The target was the microcin J25-processing protein McjB C-terminal domain-containing protein from Acinetobacter.

Target sequence (possibly a single domain of the protein): MQIIKIEKDVLEFLHSFTQIDKDNFHLEVLSLFPVACCEYSSMMLARFLIEKKGYNIADVLIIKGQSTSDIYQLHLWLKVNGVIVDITAGQFNEVEKSIIIDEHGYWHNKSFYELDAYTPAIDFKNYVDEFDLSTLENDYLMIVQQIHQNSTTF

Starting minibinder sequence: PSGRSRAMVNYLLAEARRHKRELRKDKKHFKSNYIYIYKMDNTIEFLERIGKQAENGEITDAEYMELLEGTEPHIQSIVEEVREDRRRQ

Modelled complex:
Amino acid sequence: MQIIKIEKDVLEFLHSFTQIDKDNFHLEVLSLFPVACCEYSSMMLARFLIEKKGYNIADVLIIKGQSTSDIYQLHLWLKVNGVIVDITAGQFNEVEKSIIIDEHGYWHNKSFYELDAYTPAIDFKNYVDEFDLSTLENDYLMIVQQIHQNSTTF
Amino acid sequence: PSGRSRAMVNYLLAEARRHKRELRKDKKHFKSNYIYIYKMDNTIEFLERIGKQAENGEITDAEYMELLEGTEPHIQSIVEEVREDRRRQ
């Protein structure tokens, strides 16, 4: 899978995500994006890539890292066919771009110890409690609806 | 893990979970509390992870206890950040 296709598909999701008025998210933490929502945004992006863009679930991993400079700081991102995809990387002061899509992982390998790598649960079960599950599901559907509306202009 | 370290981790988890619940119930500061809830969740996960490491023998009880003792001031620093944030509002 070429990095160009991955970047196009990720930017399609991100564009629609950022078009939504922050006050309209049912899961209110998403209004803080890119801060505090690396897990939820990674889960939704992974579902989008698999469900709507035809990526094989075996090729999409959620990566959990522990900061090398702050042992209490966790961060999550994706590996898509081995390509690092981090749509919340801009929350970190040393990252000049808003997102990172990178085959090499220079910043991630330096900045985090990898704690876990796991296959996404595209129905979001087993990650969130029942309340958060329904709100995350509704927010995902709202983002996907916006993507559909953008299809003639994107 | 020793009985002392088991008592300590249970206390720290209870404190972090209590602060998280209080932050979630605070409707007046609902949006601003999310960053502090996030920090508490990370701390809870850290405590759970080092607990598994201690149970599996991946760290000694002394190493586990040192990490636990460092976590209490970390929790208190988050609580103090909340108090400081309230004073500015």

All structures and binding effects described here were computed, and none was measured.

Round 1 combined p.Lys31Asn and p.Glu45Asn in helix 2 of the starting binder, the initial incumbent. Lys31 had formed a salt bridge with target Asp23, while Glu45 had formed one with target Lys64 and rested against Lys64 and Leu74. Against the target, the pair made for a worse predicted binder and was dropped. Asn31 only grazed target Ser31 and Leu32, and Asn45 kept just the Leu74 contact. Losing the salt bridges was the likely cost, although their shares could not be separated.

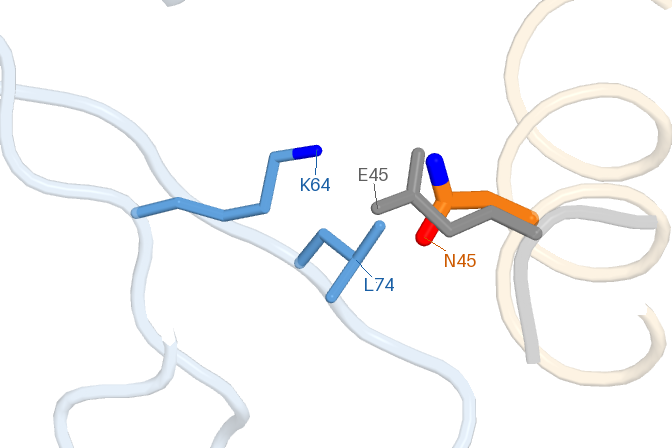
The p.Glu45Asn change, with the old side chain in gray, the new one in orange, and target Lys64 and Leu74 in blue. These views use one predicted model apiece and draw its polar contacts as dashes; the text counts only contacts that most of the models share.

Round 2 paired p.Tyr38His with p.Asn42Ile, also in helix 2. Tyr38 had touched target Ala36 and hydrogen-bonded to Gln73 and the Leu74 backbone, and Asn42 had lain against target Leu74. With both installed, the binder was predicted to be inferior, so the incumbent stood. His38 retained only Ala36, while Ile42 met target Tyr72 and Leu74. A nonpolar residue at position 42 may have suited the nearby target backbone poorly, but neither change was tested alone.

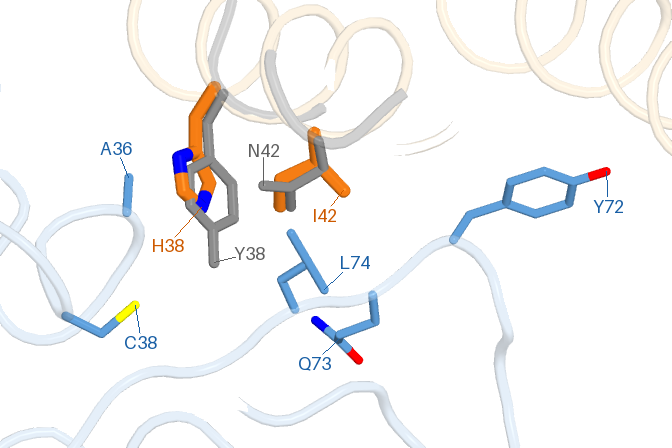
The p.Tyr38His and p.Asn42Ile changes with target Ala36, Cys38, Tyr72, Gln73 and Leu74.

Round 3 introduced p.Arg49Glu in helix 2, where arginine had leaned on target Leu115. In the model, the change left the binder about as sticky toward the target as before, and it was not kept. Glu49 still reached Leu115, suggesting that this contact did not depend on charge. Binder Tyr38 lost its hydrogen bond to target Leu74, and binder Asn42 its contact with that residue, without evident cost.

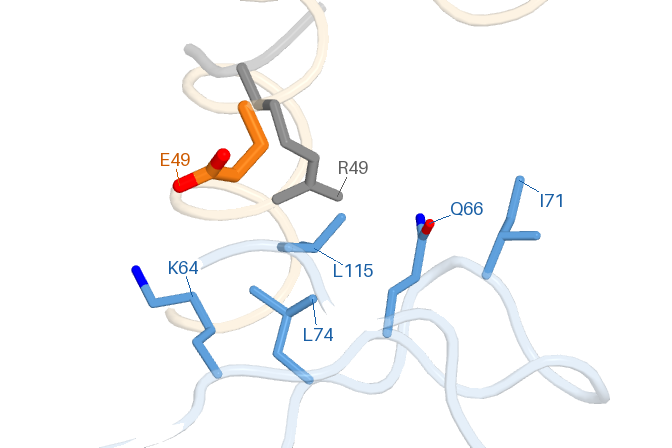
The p.Arg49Glu change with target Lys64, Gln66, Ile71, Leu74 and Leu115.

Round 4 joined p.Phe46Asp in helix 2 to p.His74Tyr in helix 3. Phe46 had nestled against target Ile71 and Tyr72, and binder His74 against the same tyrosine. The modelled interface was far less stable afterward, and both changes were discarded. No reliable binding arrangement emerged, so new contacts could not be assigned. Replacing an aromatic ring with a charge beside a hydrophobic patch was a plausible cause, though the bulkier Tyr74 could have contributed.

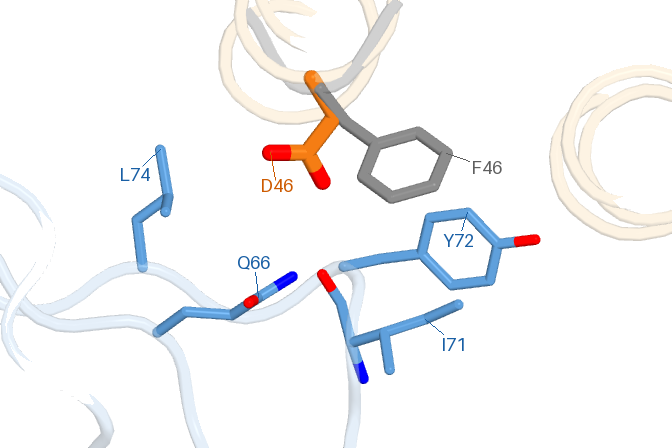
The p.Phe46Asp change, overlaid on the incumbent's pose, with target Gln66, Ile71, Tyr72 and Leu74.

Round 5 tested p.Glu45Asp, shortening the acid that had paired with target Lys64 and touched Leu74. Adding it was expected to make little difference to binding, and the incumbent remained. Asp45 preserved both the salt bridge and the Leu74 contact, so either length of acidic side chain appeared adequate.

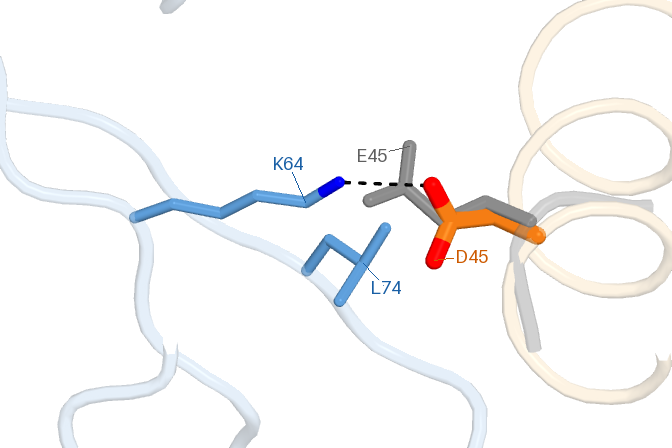
The p.Glu45Asp change with target Lys64 and Leu74.

In round 6, p.Lys31Trp replaced the salt-bridge partner of target Asp23. It made for a far worse predicted binder and was rejected. The variant could not be placed on the target with confidence. Tryptophan could not supply the positive charge, and its large ring may also have fitted this polar site badly.

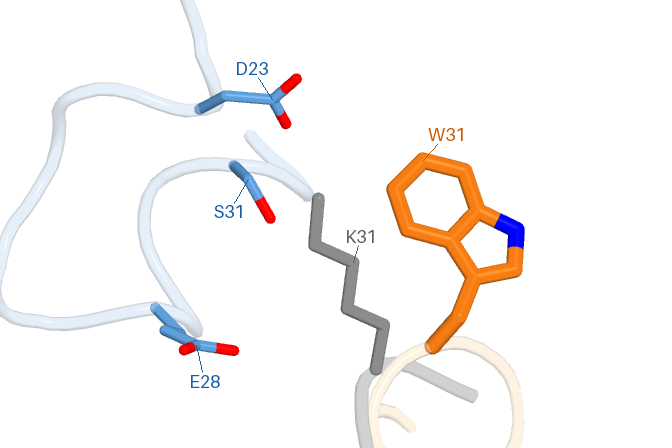
The p.Lys31Trp change, overlaid on the incumbent's pose, with target Asp23, Glu28 and Ser31.

Round 7 applied p.Tyr34Phe to a helix 2 ring that had rested on target Glu28 and Val29. With it installed, the binder was computed to be roughly equivalent, and Tyr34 stayed. Phe34 made the same contacts, which suggested that the hydroxyl contributed little.

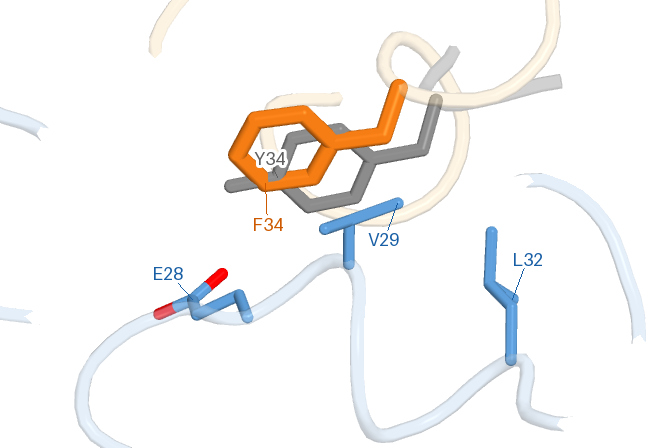
The p.Tyr34Phe change with target Glu28, Val29 and Leu32.

Round 8 tested p.Asn42Asp, where asparagine had lain against target Leu74. In the model, this rendered the binder stickier toward the target, and the variant became the incumbent. Asp42 kept that contact and added a hydrogen bond to the Leu74 backbone, while binder Tyr38 lost its bond to target Gln73. A carboxylate is a strong acceptor for a backbone NH, which probably explained the gain.

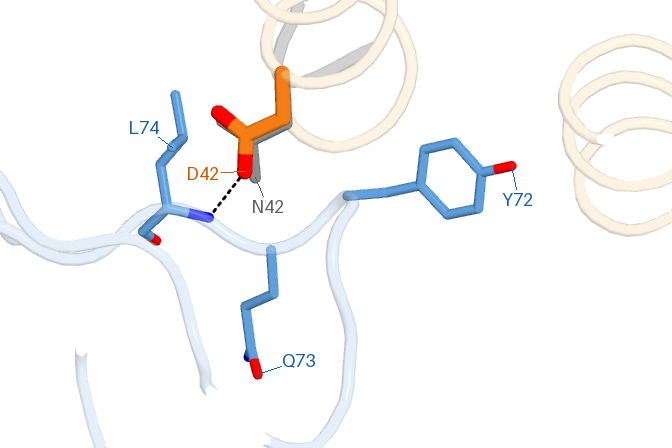
The p.Asn42Asp change with target Tyr72, Gln73 and Leu74.

Round 9 combined p.Asp42Val and p.Phe46Ile. Asp42 had touched target Leu74 and bonded to its backbone, and Phe46 had covered target Ile71 and Tyr72. The resulting interface was predicted to be less stable, and the pair was set aside. Both new residues touched Leu74, but the hydrogen bond and the former ring's contacts were gone, and either loss could have been responsible. Binder Arg49 gained a salt bridge with target Asp116, perhaps offset by like charges drawing close: binder Glu45 to Asp116, and Arg49 to target Lys64.

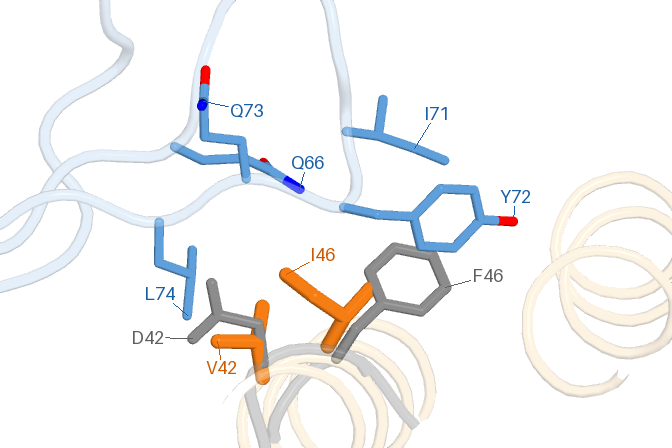
The p.Asp42Val and p.Phe46Ile changes with target Gln66, Ile71, Tyr72, Gln73 and Leu74.

Round 10 introduced p.Tyr38Asp. In the incumbent, Tyr38 had touched target Ala36 and hydrogen-bonded to the Leu74 backbone. The change was expected to tighten binding and was carried forward. Asp38 kept only the Ala36 contact, so the contacts did not explain the improvement.

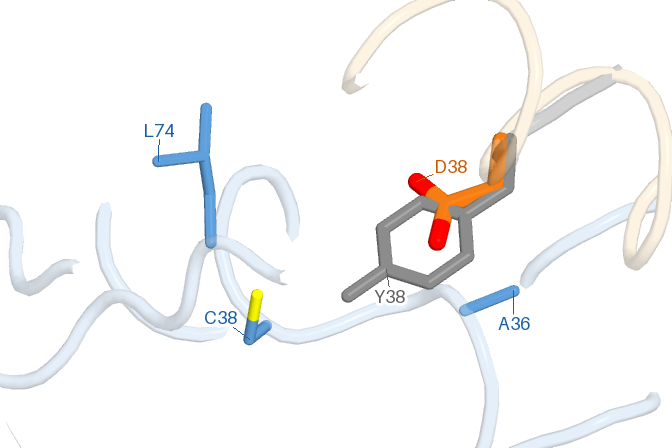
The p.Tyr38Asp change with target Ala36, Cys38 and Leu74.

In round 11, p.Phe46Gln alone replaced the ring that had lain on target Ile71 and Tyr72. It made for a far worse binder in the predictions and was dropped. Gln46 hydrogen-bonded to target Gln66 but gave up both earlier contacts. One polar bond apparently could not substitute for burying that hydrophobic surface.

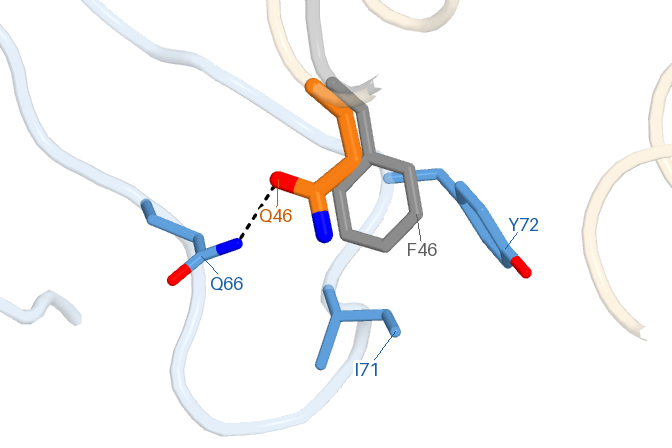
The p.Phe46Gln change with target Gln66, Ile71 and Tyr72.

Round 12 tested p.Ile35Trp in helix 2, where isoleucine had only brushed target Leu32 and Val35. With tryptophan installed, the binder was predicted to be inferior, and Ile35 was retained. Trp35 made fuller contact with Val35, which did not account for the decline; its bulk may have been hard to accommodate.

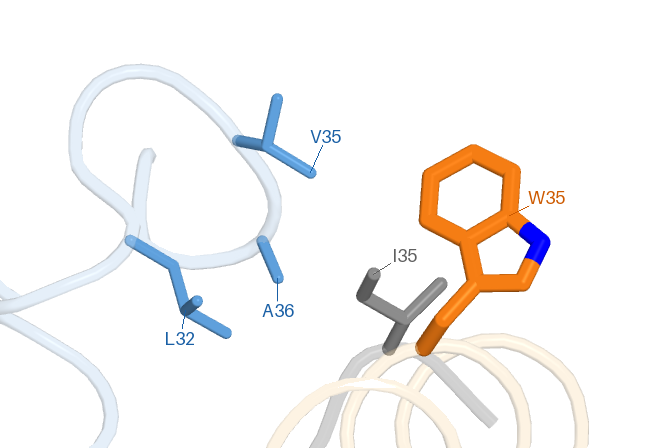
The p.Ile35Trp change with target Leu32, Val35 and Ala36.

Round 13 paired p.Lys27Val in helix 1 with p.Arg86His in helix 3. Neither original residue had made lasting contact with the target. Together the changes rendered the modelled binder stickier, and both entered the incumbent. The new residues also lacked steady contacts, although binder Ile35 settled against target Val35 and binder Phe30 left target Glu28. An indirect effect on the binder's helices was possible, but the cause was unclear and neither change could be credited alone.

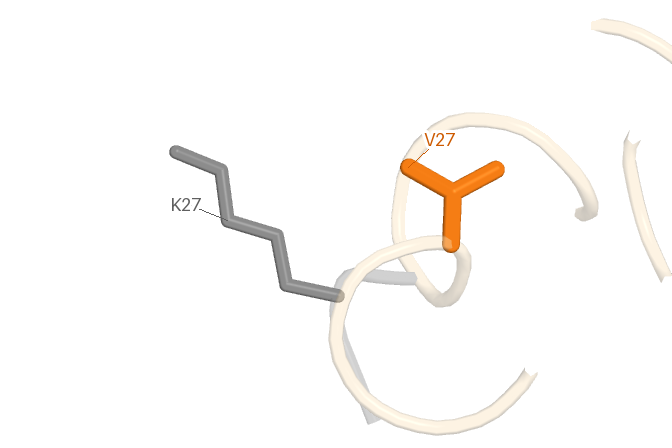
The p.Lys27Val change, with no target residue near enough to be drawn.

In round 14, p.Asp38Gly removed the side chain that had touched target Ala36. The computed interface was plausibly as stable as before, and Asp38 stayed. Gly38 had no persistent target contact. The gain in round 10 may therefore have owed more to removing tyrosine than to adding an acid.

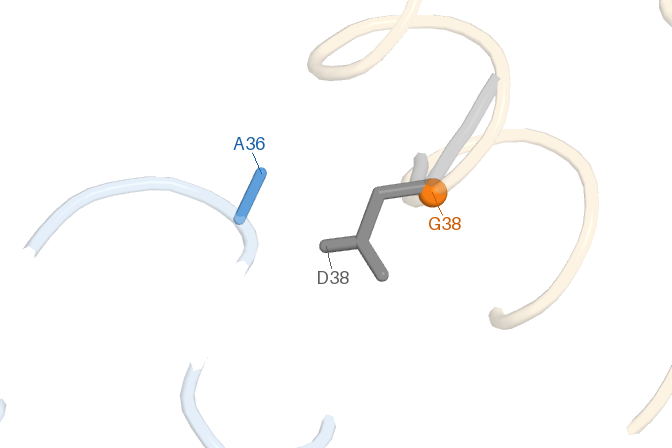
The p.Asp38Gly change with target Ala36.

Round 15 introduced p.Leu67Phe in helix 3, where leucine had skimmed target Ile71 and Tyr72. Adding it was expected to leave binding much the same, and it was not adopted. Phe67 sat against Ile71, but extra contact at this edge seemed to offer little.

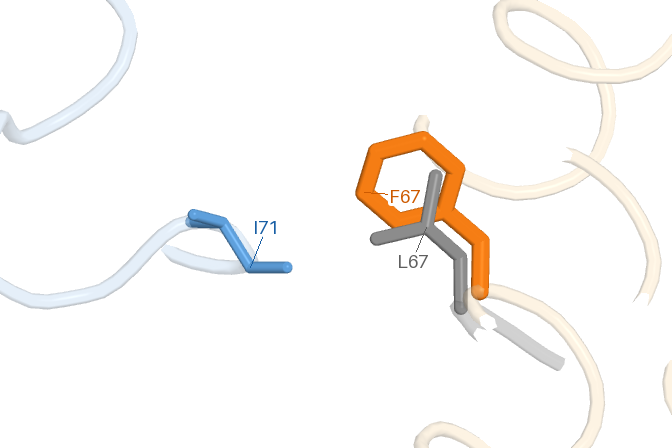
The p.Leu67Phe change with target Ile71.

Round 16 tested p.Pro73Glu at a helix 3 position with no regular target contact. It made for an essentially unchanged predicted binder, and the incumbent stood. Glu73 likewise found no steady partner, which probably explained the tolerance. Binder Thr71 lost a hydrogen bond to target Tyr72 without apparent penalty.

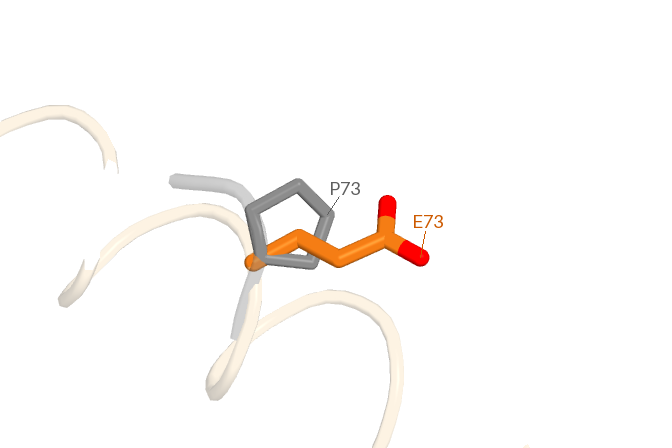
The p.Pro73Glu change, with no target residue near enough to be drawn.

The best design in the series was that of round 13, carrying p.Lys27Val, p.Tyr38Asp, p.Asn42Asp and p.Arg86His. It was predicted to bind far better than the starting design, and its interface was modelled with confidence.

Final sequence: PSGRSRAMVNYLLAEARRHKRELRKDVKHFKSNYIYIDKMDDTIEFLERIGKQAENGEITDAEYMELLEGTEPHIQSIVEEVREDHRRQ

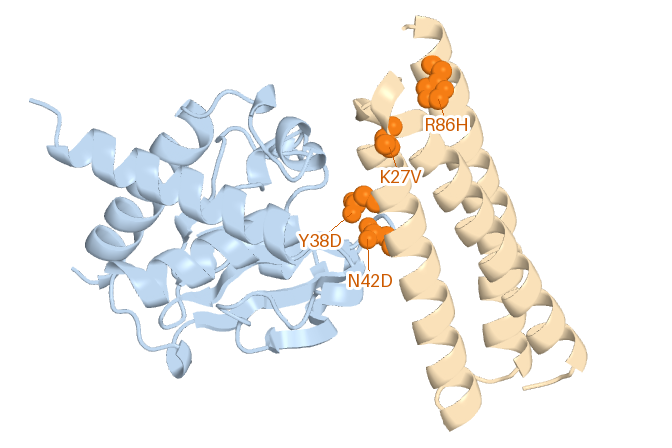
The final complex, with the target in pale blue, the binder in pale orange, and side chains differing from the start as orange spheres.

Overall, the predictions favored a binder whose helices 2 and 3 engaged the target loop from Ile71 to Leu74. On helix 2, they favored aromatic Phe46 over target Ile71 and Tyr72, and a short hydrogen-bond acceptor, Asp42, at the Leu74 backbone. On helix 3, Gly70 and Thr71 hydrogen-bonded to target Tyr72 and binder His74 lay against it, though none of the three was varied alone. Complementary charges also appeared useful: lysine at binder position 31 for target Asp23 and, less certainly, either acid at position 45 for target Lys64.

Elsewhere on the binder, position 34 accepted tyrosine or phenylalanine, position 38 did well with a small residue once Asp42 was present, and positions 49, 67 and 73 tolerated the changes tried. Val27 and His86 were favored as a pair, for no clear reason. The predictions argued against tryptophan at 31 or 35, polar replacements for Phe46 and, on the evidence of paired changes only, branched hydrophobic residues at 42.